The binder covers a mostly helical patch on a phage Cro-like repressor from Lactobacillus hokkaidonensis, where leucine side chains lie beside lysines, glutamines and a short histidine-bearing loop.

Target sequence: MNVEITKKSINIRYIKQLREKNHLSQTQVSKLIGLTSPDKYNRRENGDFNFQATELQALSQLFNVKMENFFF

Starting nanobody (VHH): ELQLVESGGGLVQAGGSLTVSCAASGRTSSIIYMGWSRQAPGKERELVAGIFDDGRKSYADTVKGRFTISRDNAKNTLYLQMNSLKPEDTAMYYCAAIRINRGGESLFYWGQGTQVTVSG

Numbering is sequential along each chain and follows no antibody scheme. All structures and binding effects here are computed, and none has been checked by experiment. Each variant carries substitutions in the binder and is compared with the reference, the best design so far, which is initially the starting nanobody.

The first variant combines F52Q, Y59H and F108D. In CDR2, F52 rests against target L24, Q28 and L32, and Y59 grazes target N22 and H23; in CDR3, F108 lies on target A58, Q61 and L62. Carrying these substitutions, the nanobody is probably a far weaker binder than the reference. It has no reliable modeled placement, perhaps because two aromatic contacts turn polar at once.

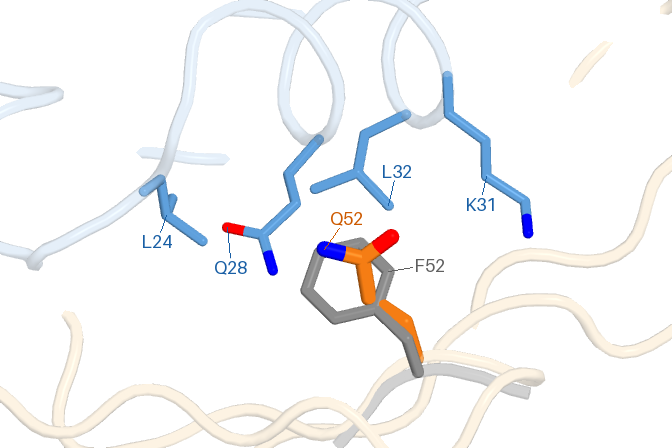
F52Q is overlaid on the reference pose near target L24, Q28, K31 and L32, with the old side chain gray, the new one orange and target residues blue. The close-ups each come from a single predicted structure, whose polar contacts are dashed; the discussion ignores those that don't recur across predictions.

Y33V, F52N and F108T replace both of those phenylalanines and a CDR1 tyrosine that touches target L32. The predicted call: far worse. No dependable complex emerges. Smaller side chains plausibly leave the target's leucines uncovered, though their effects cannot be separated.

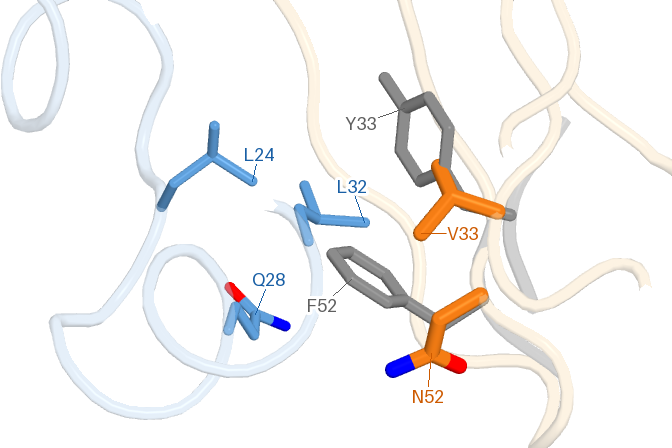
F52N and Y33V are overlaid on the reference pose beside target L24, Q28 and L32.

Consider F52Y, I98W and G104P. Binder I98 joins F52 on target L32, while G104, also in CDR3, skims target G34. The set is predicted to hurt binding badly. The binder's position becomes uncertain, possibly through crowding around L32 or a proline-stiffened loop.

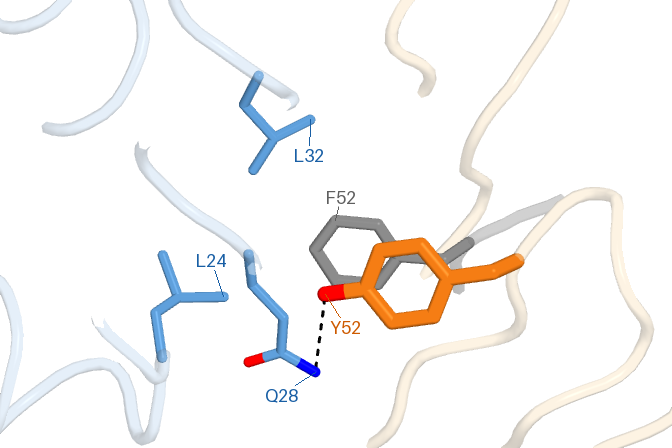
F52Y is shown with target L24, Q28 and L32.

Y59W enlarges the ring that grazes target N22 and H23. If tested, it should come out far ahead of the reference. W59 lies against H23, and its backbone hydrogen-bonds to that of N22, suggesting that the broader indole seats this strand against the target loop. Binder D61 shifts its packing from target H23 to K21, and binder S106 leaves target I33. This variant becomes the reference.

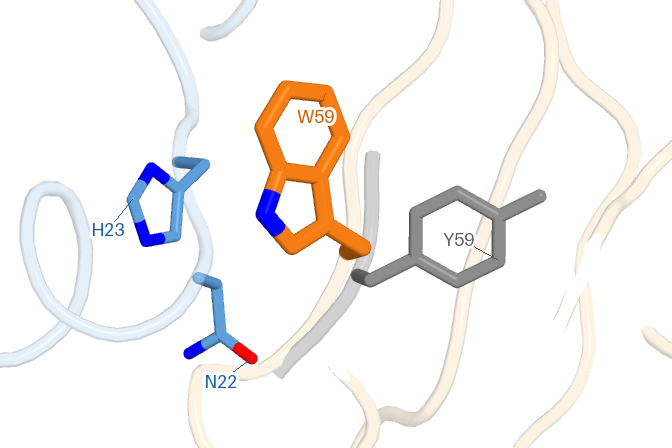
Y59W is shown with target N22 and H23.

D53S removes the CDR2 carboxylate that forms a salt bridge with target K31. The computed effect is strongly unfavorable. Serine finds no lasting partner and the binder docks differently, so the charge pair may help set its orientation.

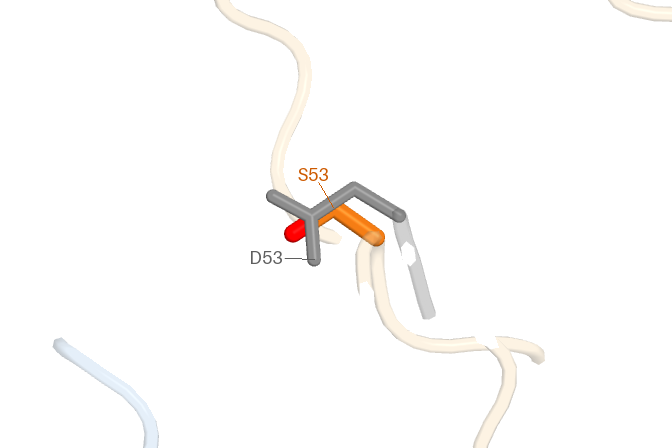
D53S is shown with the reference binder overlaid on the variant's pose.

W59T puts a small, branched side chain where tryptophan meets target N22 and H23. This form is expected to grip the target far less tightly. T59 only brushes those residues, the backbone bond is gone, and binder D61 packs against target H23 again instead of K21. The main-chain bond thus seems to depend on the side chain.

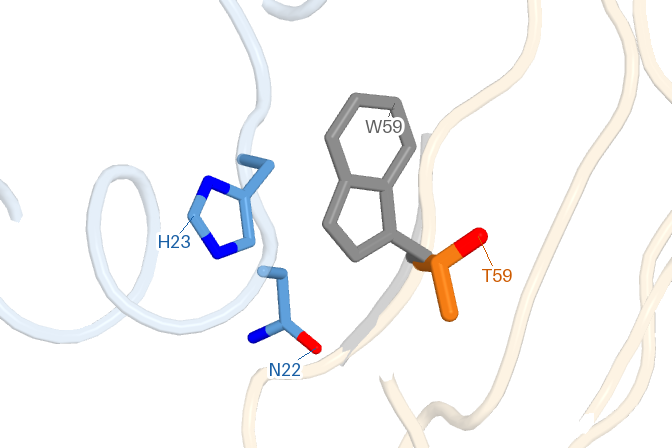
W59T is shown with target N22 and H23.

Y33D and S58G alter residues that contact target L32 and L24, respectively. With both, the nanobody is predicted to bind far more weakly. It settles into no clear pose; a charge beside leucine or a more flexible CDR2 could be responsible.

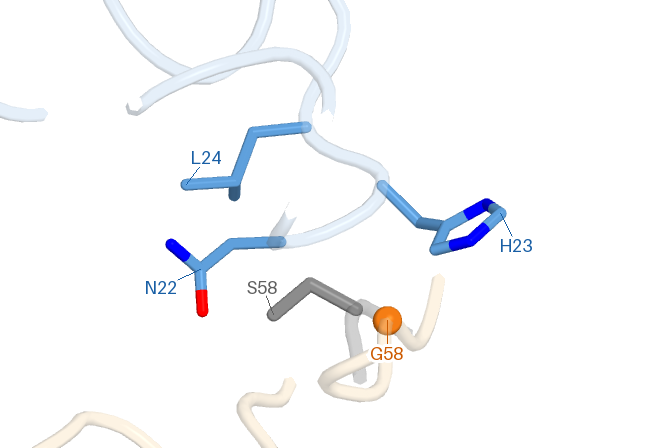
S58G is overlaid on the reference pose near target N22, H23 and L24.

F52T, D54P and I100W change the ring on target L24, Q28 and L32 along with two marginal contacts: D54 near target K31, and I100 near target K31, L32 and G34. The modeled verdict: much worse. With no credible placement to inspect, lost ring packing and a proline-distorted CDR2 are only candidate causes.

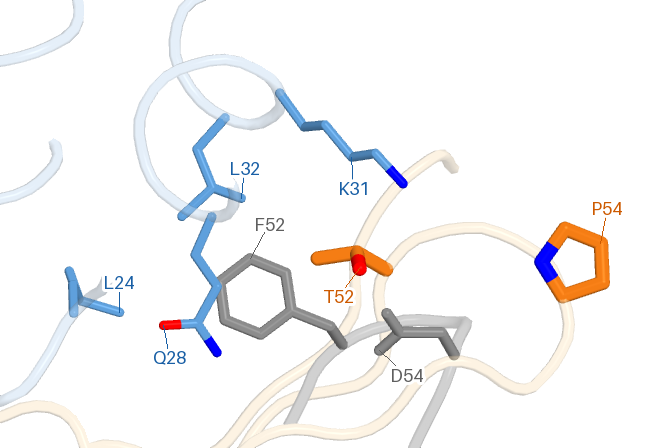
F52T and D54P are shown with target L24, Q28, K31 and L32.

Take F52L, W59Y and R99T. F52 spans target L24, Q28 and L32, W59 holds target N22 and H23, and R99 has no steady partner. The combination is predicted to harm binding greatly. L52 retains only Q28, Y59 hardly reaches the loop, and T99 stays unengaged. Binder D61 also loses its packing and backbone bond with target K21. The two weakened aromatic sites likely share the blame.

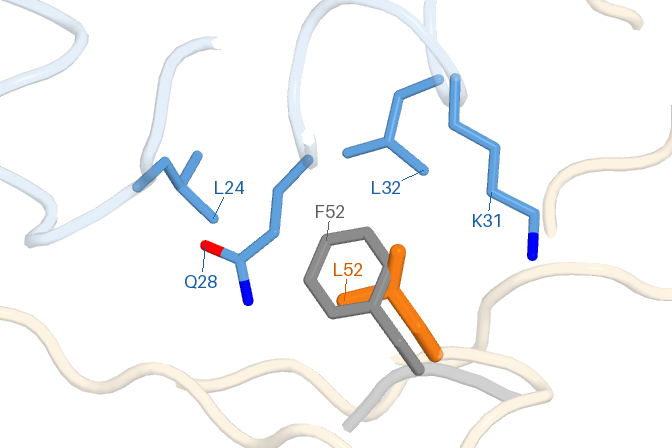
F52L is shown with target L24, Q28, K31 and L32.

D53Q exchanges the salt-bridge partner of target K31 for a neutral amide. In a test, it should fall far behind the reference. Q53 makes no sustained contact and the pose changes. As with serine, polarity alone appears unable to replace the charge.

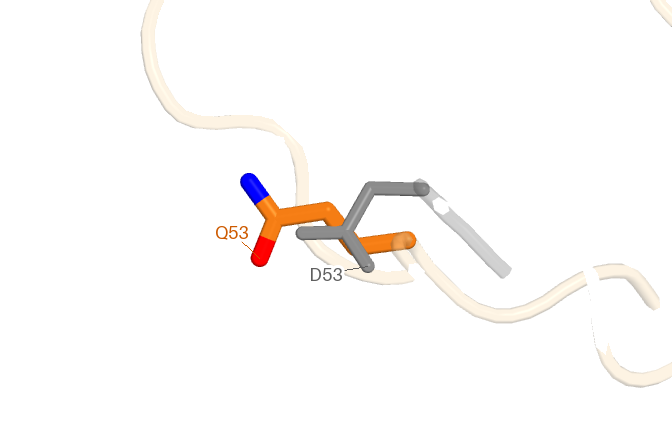
D53Q is shown with the reference binder overlaid on the variant's pose.

F52L alone puts an aliphatic side chain in place of the ring on target L24, Q28 and L32. The computed assessment is unfavorable. L52 touches target Q28 and K31 but neither leucine, and a new backbone hydrogen bond from binder K57 to Q28 apparently fails to compensate. The predicted loss is milder than when W59Y and R99T accompany it.

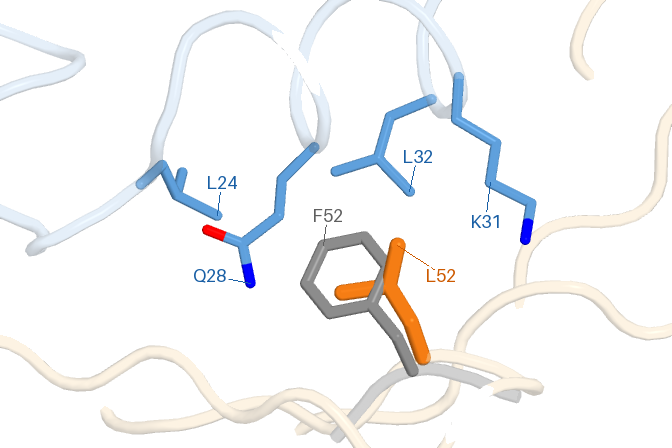
F52L appears beside target L24, Q28, K31 and L32.

F52S and S106I replace that same ring and a CDR3 serine that hydrogen-bonds to the backbone of target L32. This form is modeled as holding on far less tightly. No trustworthy pose results, plausibly because serine cannot cover the leucines and isoleucine has no hydroxyl to offer.

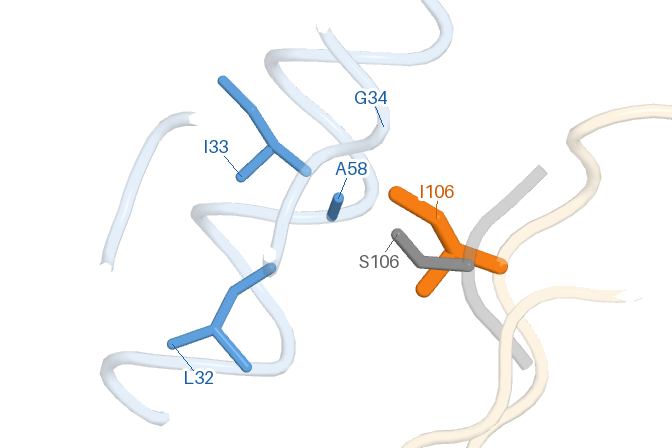
S106I is shown with target L32, I33, G34 and A58.

R56S, S58N and W59Y all fall in CDR2, where R56 skims target Q28, S58 touches target L24, and W59 engages target N22 and H23. Carrying all three, the nanobody is predicted to be a stronger binder. S56 hydrogen-bonds to Q28, and N58 bonds to the N22 backbone while still touching L24. Y59 merely grazes target K21, N22 and H23, so the new bonds seem to outweigh the loss of tryptophan. All three substitutions pass into the new reference.

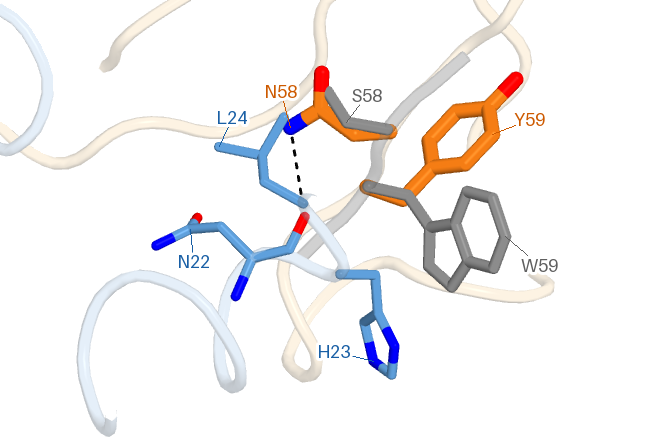
S58N and W59Y are shown with target N22, H23 and L24.

F52Y adds a hydroxyl to the ring lying on target L24, Q28 and L32. The prediction: far worse. Y52 loses L24, and two hydrogen bonds disappear, from binder S56 to target Q28 and from binder D61 to target K21. Accommodating the hydroxyl may displace the neighboring stretch of the binder.

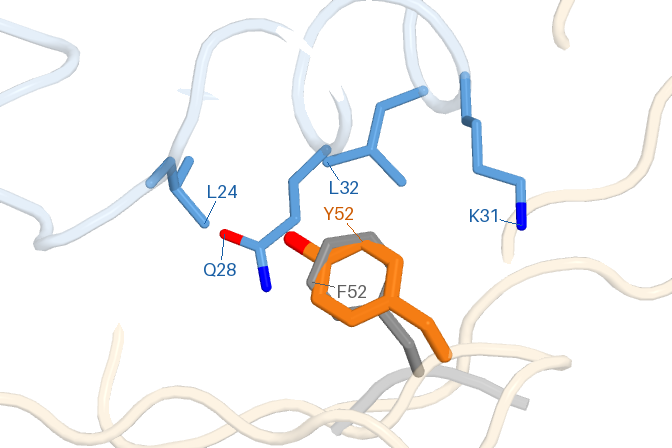
F52Y is shown with target L24, Q28, K31 and L32.

Consider N58S, which restores serine where asparagine touches target L24 and bonds to the backbone of target N22. It is expected to hurt binding severely. S58 only brushes target N22, H23 and L24, and binder D61 loses its backbone bond to target K21. This isolates a contribution from N58, whose amide presumably spans a gap too wide for serine.

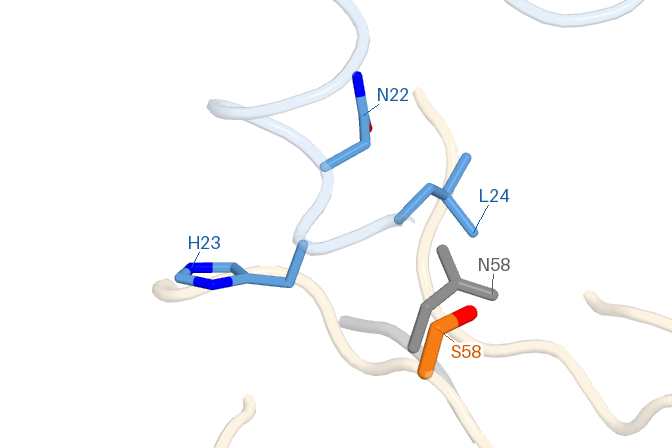
N58S is shown with target N22, H23 and L24.

F52N, D53F and N58T alter the ring on the target leucines, the salt bridge to target K31 and the bond to target N22. If tested, the variant should trail the reference by a wide margin. Its placement is unresolved, which fits the sensitivity of each position when changed alone.

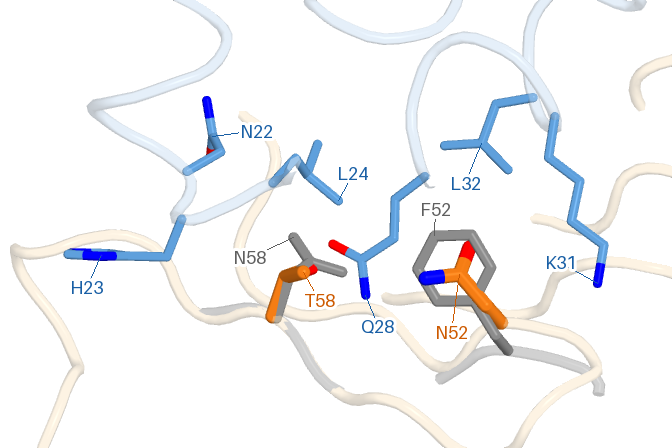
F52N and N58T are overlaid on the reference pose near target N22, H23, L24, Q28, K31 and L32.

K57T and Y59W replace a lysine with no stable target contact and a tyrosine that grazes target K21, N22 and H23. Their computed effect is favorable. W59 regains the N22 backbone bond and its seat on H23, while T57 lightly touches target H23 and Q28. Tryptophan's earlier showing suggests a reason, but the two contributions are not separated here. The pair is carried into the new reference.

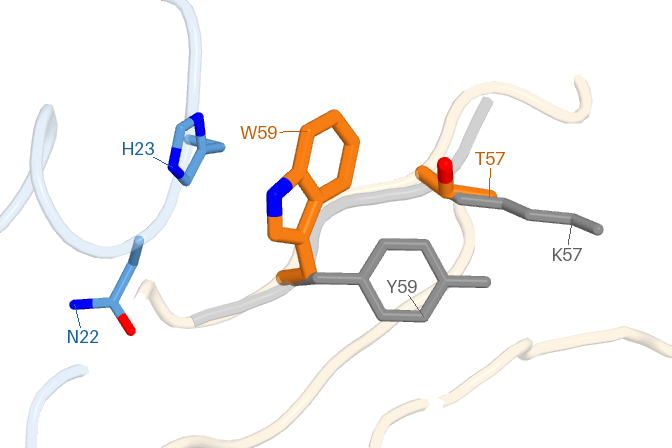
Y59W and K57T are shown with target N22 and H23.

D54E, S106Y and F108K change an aspartate near target K31, the serine bonded to target L32, and the ring on target A58, Q61 and L62. This form is predicted to grip far less tightly. New contacts do appear: E54 pairs with K31, Y106 lies on target L32 and G34, K108 bonds to the L62 backbone, and binder E44 pairs with target K21. However, binder R45 leaves target N64, binder S56 releases target Q28, and the backbone bond of binder W59 moves from target N22 to H23. Exposed salt bridges probably cannot repay these losses and the missing phenylalanine.

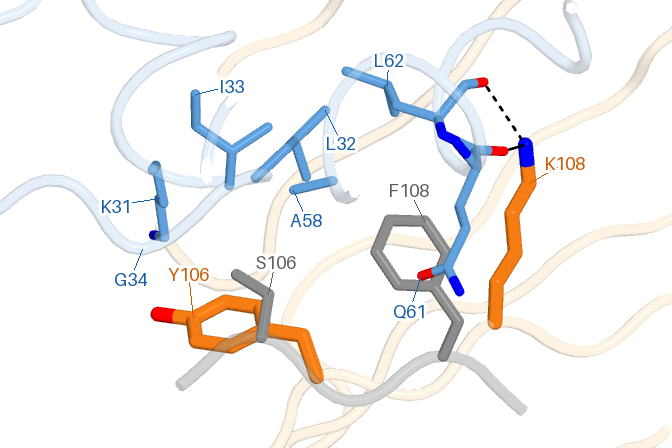
S106Y and F108K are shown with target K31, L32, I33, G34, A58, Q61 and L62.

The best design overall carries R56S, K57T, S58N and Y59W. It has a confidently modeled interface and is predicted to bind far better than the starting nanobody.

Its sequence: ELQLVESGGGLVQAGGSLTVSCAASGRTSSIIYMGWSRQAPGKERELVAGIFDDGSTNWADTVKGRFTISRDNAKNTLYLQMNSLKPEDTAMYYCAAIRINRGGESLFYWGQGTQVTVSG

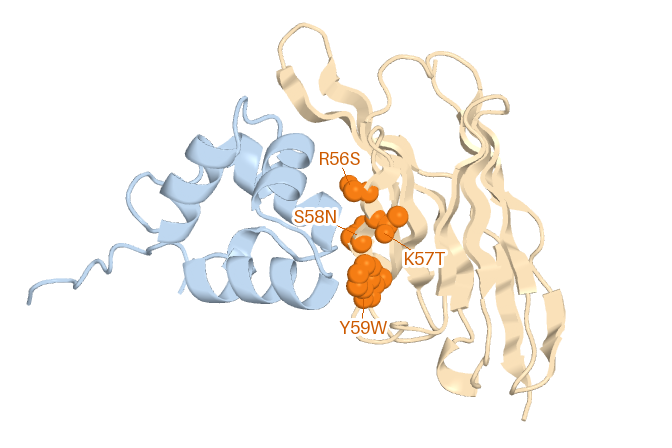
The whole final complex has the target in pale blue, the binder in pale orange and side chains that differ from the start as orange spheres.

Against this target, the predictions favor a closely fitted CDR2. Binder position 52 needs phenylalanine across target L24, Q28 and L32, with even leucine and tyrosine falling short, and position 53 needs aspartate opposite target K31. Asparagine at 58 and tryptophan at 59 secure the target's N22 to L24 stretch. Serine at 56 adds a bond to target Q28, though neither it nor T57 is assessed alone.

Around this core, the favored design keeps binder I32 and Y33 on target L32, binder D61 on target K21 and H23, binder S106 bonded to the L32 backbone, and binder F108 on target A58, Q61 and L62, although no variant isolates these positions. The predictions argue against neutralizing position 53, shrinking 58 or 59, and trading aromatic packing for polar or charged side chains, even when those bring new contacts.